A tryptophan on one helix of the target, a PqqD family protein from Paenibacillus, was the most distinctive residue of the site examined here with a series of nanobodies. Nothing was measured in the laboratory: both the structures and the effects on binding were computed.

The target sequence was: MKIARSEETATTSLSEECIVLDINNGEYFGLEGALMELWLELETGTREFDQILSKWKSEFDQSEAELTDILQNAIQELWAKNLVKVDAS

The starting nanobody was: EVQLVESGGGLVQPGGSLTLSCAASGFTFDNYSDAWYRQAPGKKRELVAGIKQNGSPLMMDSVKGRFTISRDNAKNSVYLQMNSLRAEDTAVYYCARYERIGSSSGRVEYSWGQGTLVTVSS

In silico complex, binder last:
Amino acid sequence: MKIARSEETATTSLSEECIVLDINNGEYFGLEGALMELWLELETGTREFDQILSKWKSEFDQSEAELTDILQNAIQELWAKNLVKVDAS
Amino acid sequence: EVQLVESGGGLVQPGGSLTLSCAASGFTFDNYSDAWYRQAPGKKRELVAGIKQNGSPLMMDSVKGRFTISRDNAKNSVYLQMNSLRAEDTAVYYCARYERIGSSSGRVEYSWGQGTLVTVSS
């Protein structure tokens, strides 16, 4: 599974959250916690699910099963908001 | 408050097919998306597939090419077509709806069904 930021977004980073603007429709999103962490992982381009998960396993003390669930839910939520593309070529 | 009722679970042989249905009723905000989750014995609940109101799907790699998600907005229903079933697909399957509250804040409320059991066994 490959994940990337949707095009036409602008990001403002604050200490505990990111504010993401969808340029095409003018909607704003405040991303905190796992949503912010996932959003930041995608700053440099497309990332694989397993690459993100491997990095989170080294950075956080939750189990692999917990981090997998958190990452899957974060992907679904950003995807539902149209902020990420999944398996786009 | 939206209420979700799953149906279509049962016992099926490996390689078989099932169609799960999720009927939504009650109050729903205008902006929502739906998903199927599953929970196998002794495991945590995992995402299987998601679908936007416009029908755009999200399929997890574990089921891609075997399962298909669809919706019928007139019936307020979501479907999971499961083909080429394997023993590892045995789980309780849950329907979920994510409702956005407010137009711009990104606040989301989750609603869950009670689940339907799928058993894949010879």

Numbering ran sequentially along each chain, without an antibody scheme. That tryptophan, Trp79, met two of the binder's CDR2 residues. Lys52 lay against it and hydrogen-bonded to its backbone and to target Asn82, while Leu58 touched it along with target Gln76 and Val86.

In the binder's framework, Tyr37 and Leu47 faced the same helix, Met60 and Asp61 met target Met1, and Lys44 and Lys64 formed salt bridges to target Glu66 and Asp87. From CDR3, Arg100 paired with target Glu27. Each mutant was built on the best design so far and compared with it.

## Mutant 1: P57L+G106L

Predicted affinity fell with P57L+G106L. Pro57 in CDR2 had only grazed target Trp79, and Gly106 in CDR3 had grazed target Lys81. The mutant could not be placed reliably on the target. Proline and glycine both influence backbone shape, so altered loops may have been responsible.

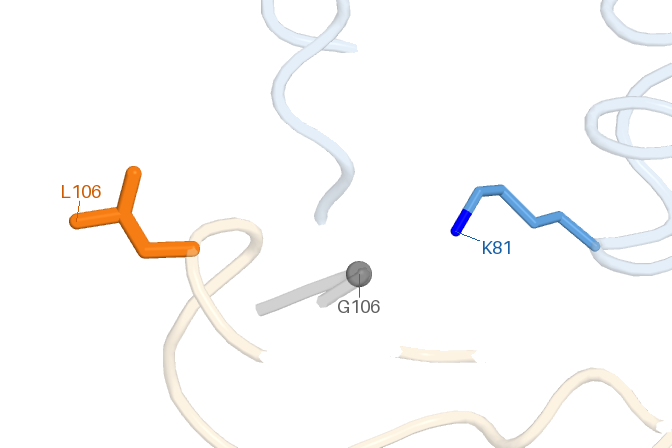
G106L laid onto the earlier pose near target Lys81, with the old residue gray, the new one orange and the target blue. Here and below, any dashes link polar atoms that lie close in one sampled model; the text follows the consensus of the predictions, so the two can differ.

## Mutant 2: K52V+P57W

K52V+P57W was predicted to weaken binding. Valine could not supply the side-chain hydrogen bonds that Lys52 had made to target Trp79 and Asn82, a plausible cost. However, tryptophan also added bulk where Pro57 had brushed Trp79, and no dependable model of the complex emerged.

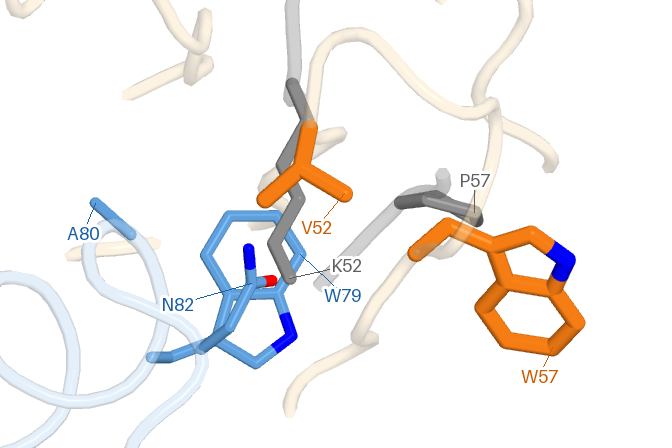
K52V+P57W with target Trp79, Ala80 and Asn82.

## Mutant 3: S56W+Y98S

Computed binding went down with S56W+Y98S. Ser56 in CDR2 had lightly touched target Trp79, as Tyr98 in CDR3 had touched target Gln76. One side chain grew while the other shrank, and with the new pose uncertain, neither could be singled out.

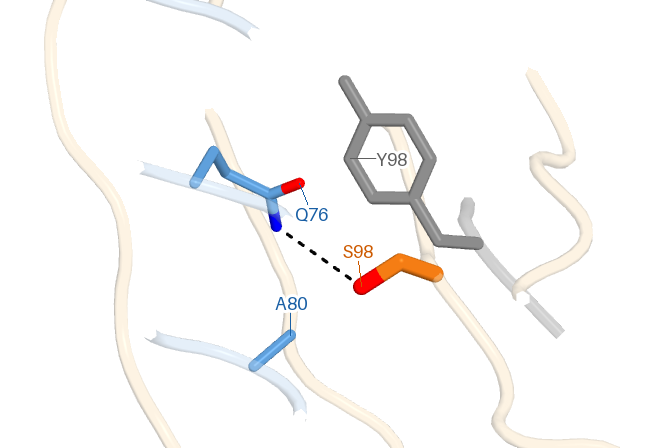
Y98S with target Gln76 and Ala80.

## Mutant 4: L58F+Y98I

The L58F+Y98I mutant was expected to be a weaker binder. Leu58 had fitted against target Gln76, Trp79 and Val86, where a rigid ring may have been less suitable. That remained an inference, since binder position 98 changed too and the new contacts were unresolved.

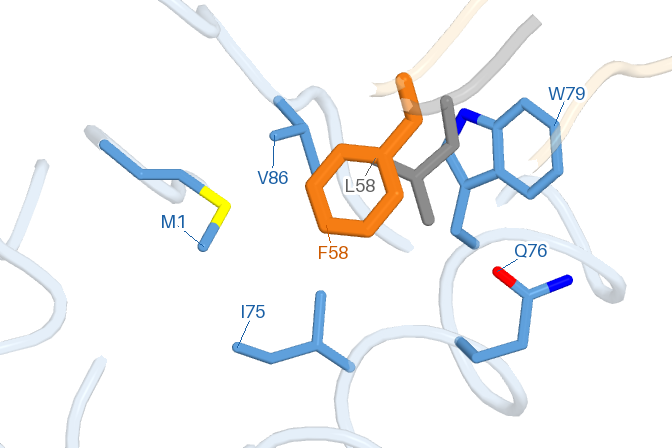
L58F among target Met1, Ile75, Gln76, Trp79 and Val86.

## Mutant 5: S56R+S104F

With S56R+S104F, predicted affinity decreased. Both serines had sat at the margin of the interface, Ser56 by target Trp79 and Ser104, in CDR3, by target Tyr28. Larger side chains could in principle reach further, but these gave no trustworthy pose.

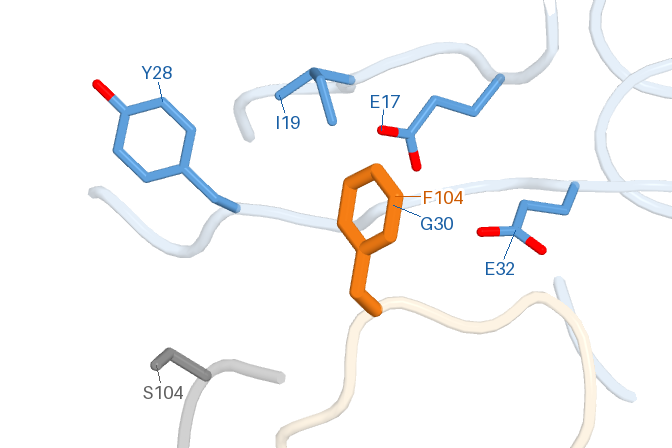
S104F laid onto the earlier pose near target Glu17, Ile19, Tyr28, Gly30 and Glu32.

## Mutant 6: G106S+Y110W

G106S+Y110W lowered predicted affinity. In CDR3, Gly106 had skimmed target Lys81, and Tyr110 had skimmed target Gln76 and Glu77. The mutant's placement was uncertain, so its contacts offered no explanation.

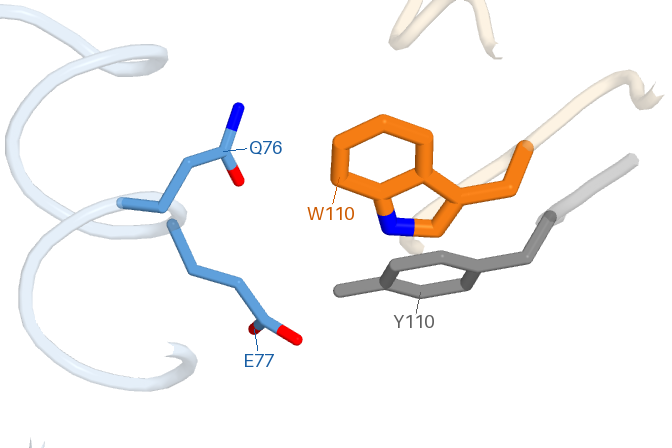
Y110W with target Gln76 and Glu77.

## Mutant 7: G106T

G106T alone was predicted to weaken binding. Glycine's faint contact with target Lys81 gave way to an unresolved complex, perhaps because this version of the loop accommodated a branched residue poorly. The starting nanobody remained the best design so far.

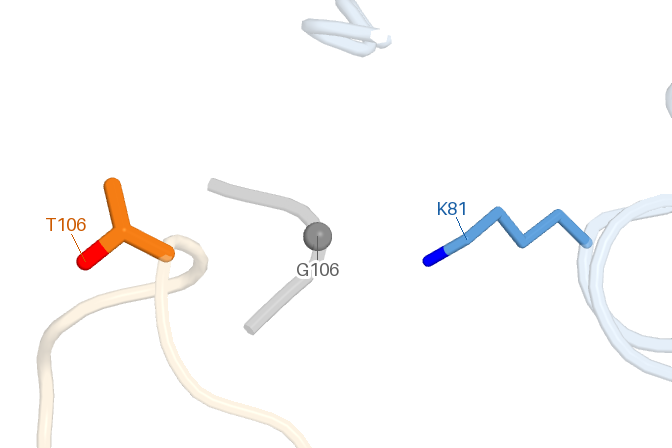
G106T laid onto the earlier pose near target Lys81.

## Mutant 8: Y98I+R100L

Predicted affinity rose with Y98I+R100L, and both substitutions were carried forward. Ile98 only brushed target Gln76, as tyrosine had. Arg100 had formed a salt bridge with target Glu27 and rested on Phe29, but it also sat near the target's positively charged Lys81. Leu100 kept just a light touch on that lysine. Relief of repulsion may have outweighed the lost contacts, although neither substitution was tested alone.

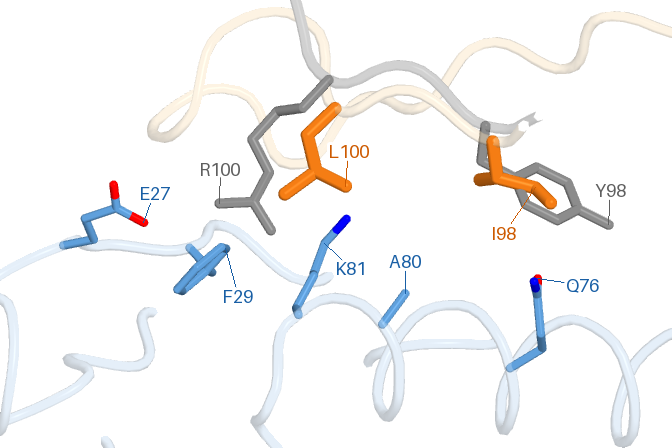
Y98I+R100L with target Glu27, Phe29, Gln76, Ala80 and Lys81.

## Mutant 9: G50N+Y110R

Computed binding went down sharply with G50N+Y110R. By now, binder Tyr110 lay against target Glu77 and hydrogen-bonded to it, while Gly50 in CDR2 sat just beside target Trp79. Arginine might have seemed a natural partner for glutamate, yet no reliable pose resulted. Losing the ring or crowding the tryptophan could each have contributed.

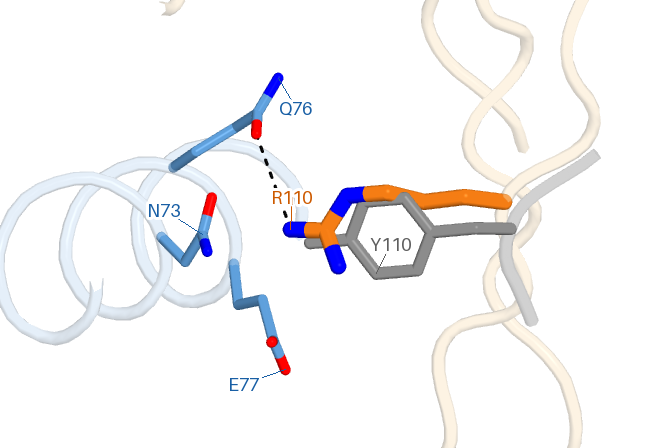
Y110R with target Asn73, Gln76 and Glu77.

## Mutant 10: I98L

I98L increased predicted affinity greatly and was kept. Where isoleucine had scarcely reached target Gln76, leucine settled against it. Binder Tyr37 also gained a hydrogen bond to Gln76, and Ser103 in CDR3 met target Glu27. Leucine and isoleucine are isomers, so the gain probably came from shape, with the branch moved one carbon further from the backbone.

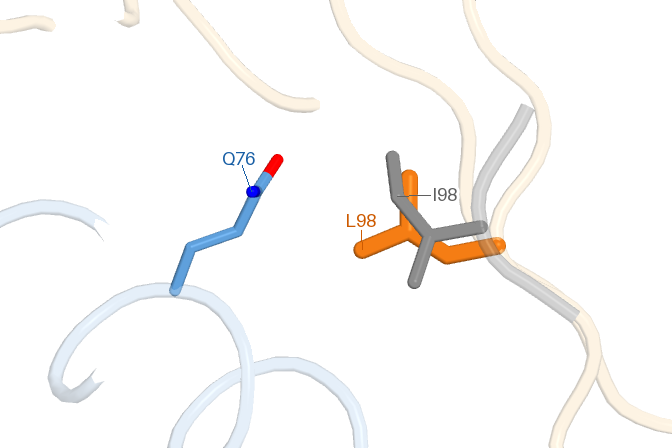
I98L with target Gln76.

## Mutant 11: S33A+L58F

S33A+L58F was expected to give a weaker binder. In CDR1, Ala33 grazed target Ala80 just as serine had. Phe58 kept leucine's partners and added target Met1, so an extra contact did not ensure a better prediction. Both mutants containing L58F had now lost ground, though neither isolated it.

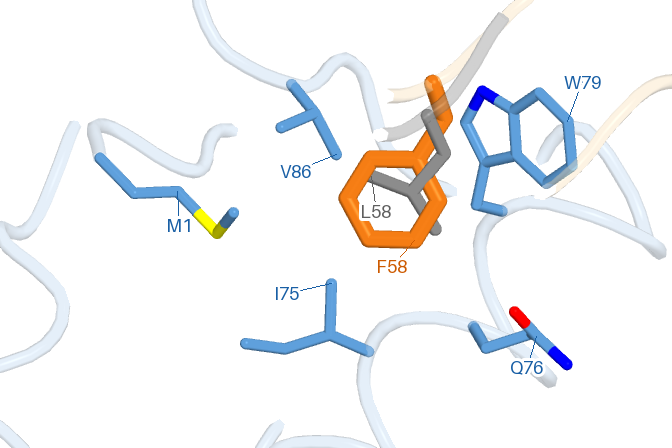
L58F with target Met1, Ile75, Gln76, Trp79 and Val86.

## Mutant 12: S33G

Predicted affinity fell steeply with S33G, and the complex could no longer be modelled with confidence. Ser33's marginal contact with target Ala80 hardly explained so large an effect. Glycine may instead have loosened the binder's backbone.

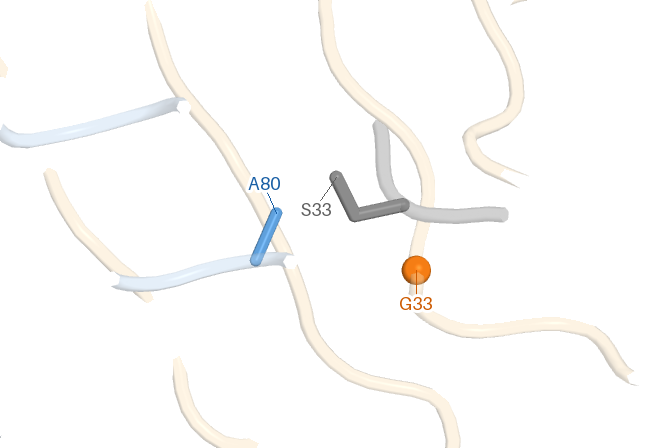
S33G with target Ala80.

## Mutant 13: L100R+G106T

L100R+G106T was predicted to strengthen binding, and this mutant became the best design so far. Leu100 had leaned on target Lys81, and the backbone of Gly106 had hydrogen-bonded to it. Neither replacement held a steady target contact. Instead, binder Ile101 settled on target Ala80 and made its own backbone hydrogen bond to Lys81, suggesting a rearranged CDR3.

This design differed from mutant 7 only in having leucine for tyrosine at position 98, so the value of this loop sequence appeared to depend on that neighbour.

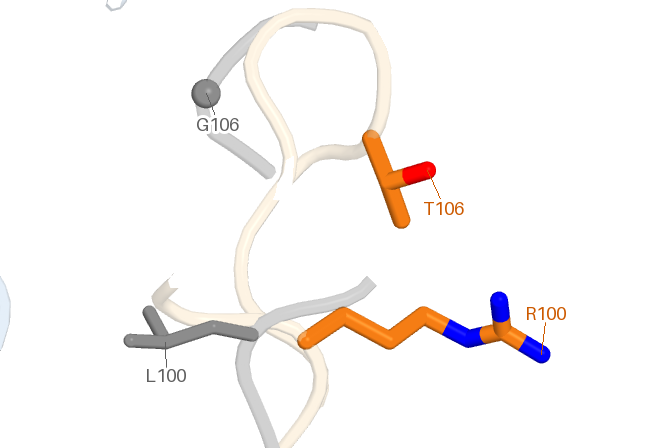
L100R+G106T with the old binder laid onto the new pose and no target residue close enough to draw.

## Mutant 14: S104L

With S104L, predicted affinity decreased markedly. Neither serine nor leucine engaged the target steadily, and binder Thr106 gained a contact with target Gly30. The contacts did not account for the loss.

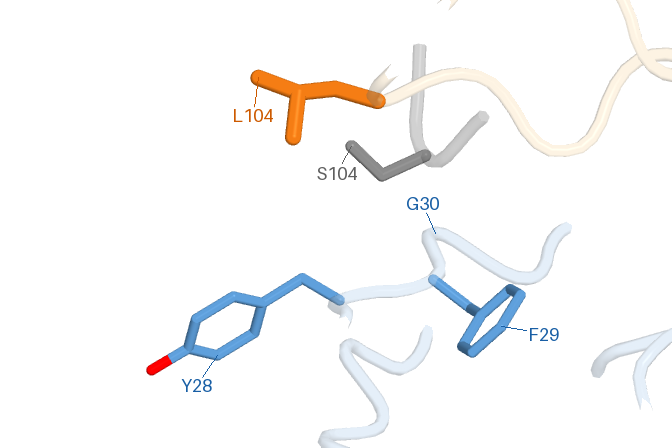
S104L with target Tyr28, Phe29 and Gly30.

## Mutant 15: S104L+Y110L

The S104L+Y110L mutant was expected to be a far weaker binder. Leu104 now reached target Tyr28, but Leu110 lost tyrosine's hold on target Glu77. The binder also lost the hydrogen bonds from Tyr37 to target Asn73 and from Ile101 to target Lys81, plus Leu47's contact with target Gln72. Since S104L had been costly alone, Y110L could not take all the blame.

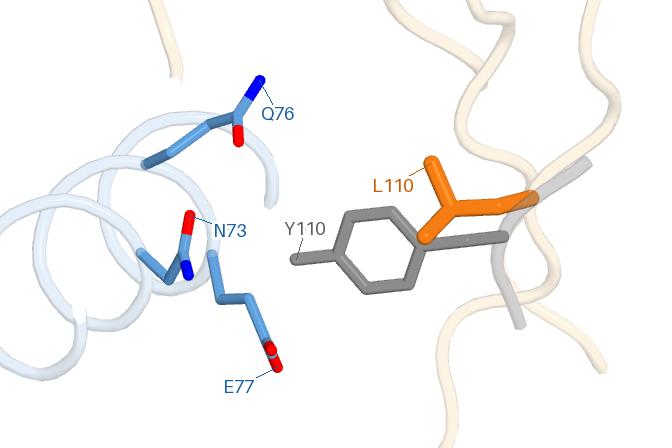
Y110L with target Asn73, Gln76 and Glu77.

## Mutant 16: Y110N

Y110N sent computed binding far down and left the pose uncertain. This single substitution removed the tyrosine that had both covered target Glu77 and hydrogen-bonded to it. Asparagine can also donate a hydrogen bond, but it probably lacked the necessary reach and flat surface.

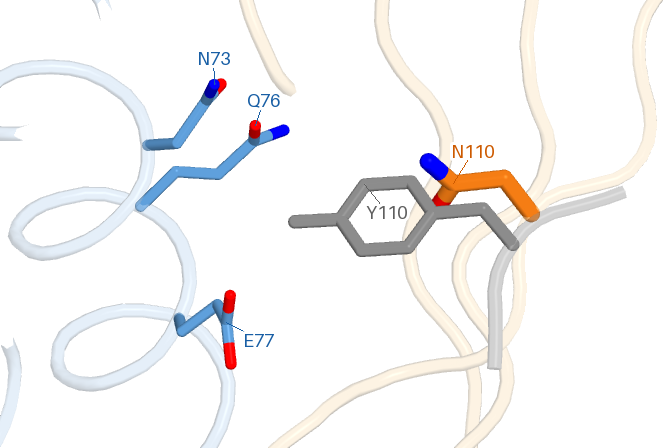
Y110N with target Asn73, Gln76 and Glu77.

## Mutant 17: I101L

I101L was predicted to weaken binding greatly. Leucine lost both the packing against target Ala80 and the backbone hydrogen bond to target Lys81. Binder Arg100 returned to target Glu27 and Phe29, and binder Thr106 also met Phe29, without making up the difference. Isoleucine's branch near the backbone may have held the loop in its more favorable shape.

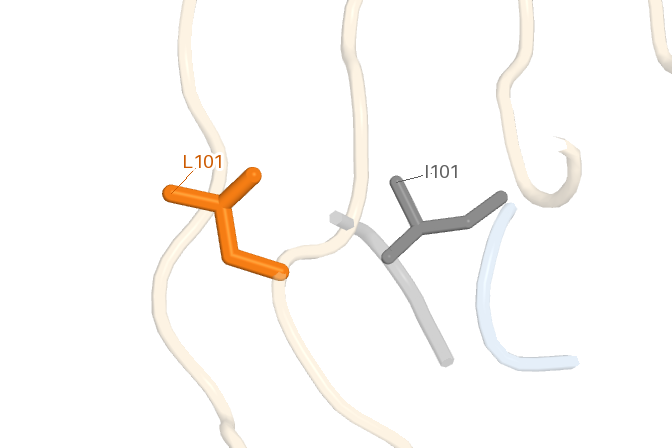
I101L with the old binder laid onto the new pose and no target residue near enough to show.

## The overall best design

Mutant 13 ranked best overall, with a confidently modelled interface and far higher predicted affinity than the start. Because position 100 had returned to arginine, its net change was Y98L+G106T.

Its sequence was: EVQLVESGGGLVQPGGSLTLSCAASGFTFDNYSDAWYRQAPGKKRELVAGIKQNGSPLMMDSVKGRFTISRDNAKNSVYLQMNSLRAEDTAVYYCARLERIGSSSTRVEYSWGQGTLVTVSS

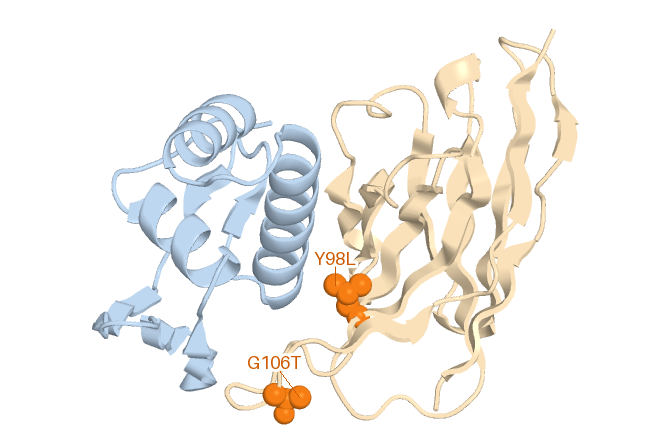
The whole final complex, with the target pale blue, the binder pale orange and the side chains of Y98L+G106T as orange spheres.

## What this target wanted

The predictions favored a binder fitted closely along the target helix from Gln72 to Lys81. Target Gln76 was surrounded by the binder's Leu47, Leu58 and Leu98, with a hydrogen bond from Tyr37. Target Trp79 was served by the long, hydrogen-bonding Lys52, and target Glu77 by Val108 and the ring and hydroxyl of Tyr110. Binder Ile101 held target Ala80 and Lys81. Framework contacts to target Met1 and Asp87 persisted, although their importance was untested.

Single substitutions gave the clearest support to leucine at binder position 98, isoleucine at 101 and tyrosine at 110, while Thr106 was favored only alongside Leu98 and Arg100. The predictions disfavored glycine at 33, leucine at 104 and, less certainly, bulkier residues at 56 to 58. Above all, they favored the exact side-chain shape against the helix over extra contacts with the target's strand around Glu27 and Phe29.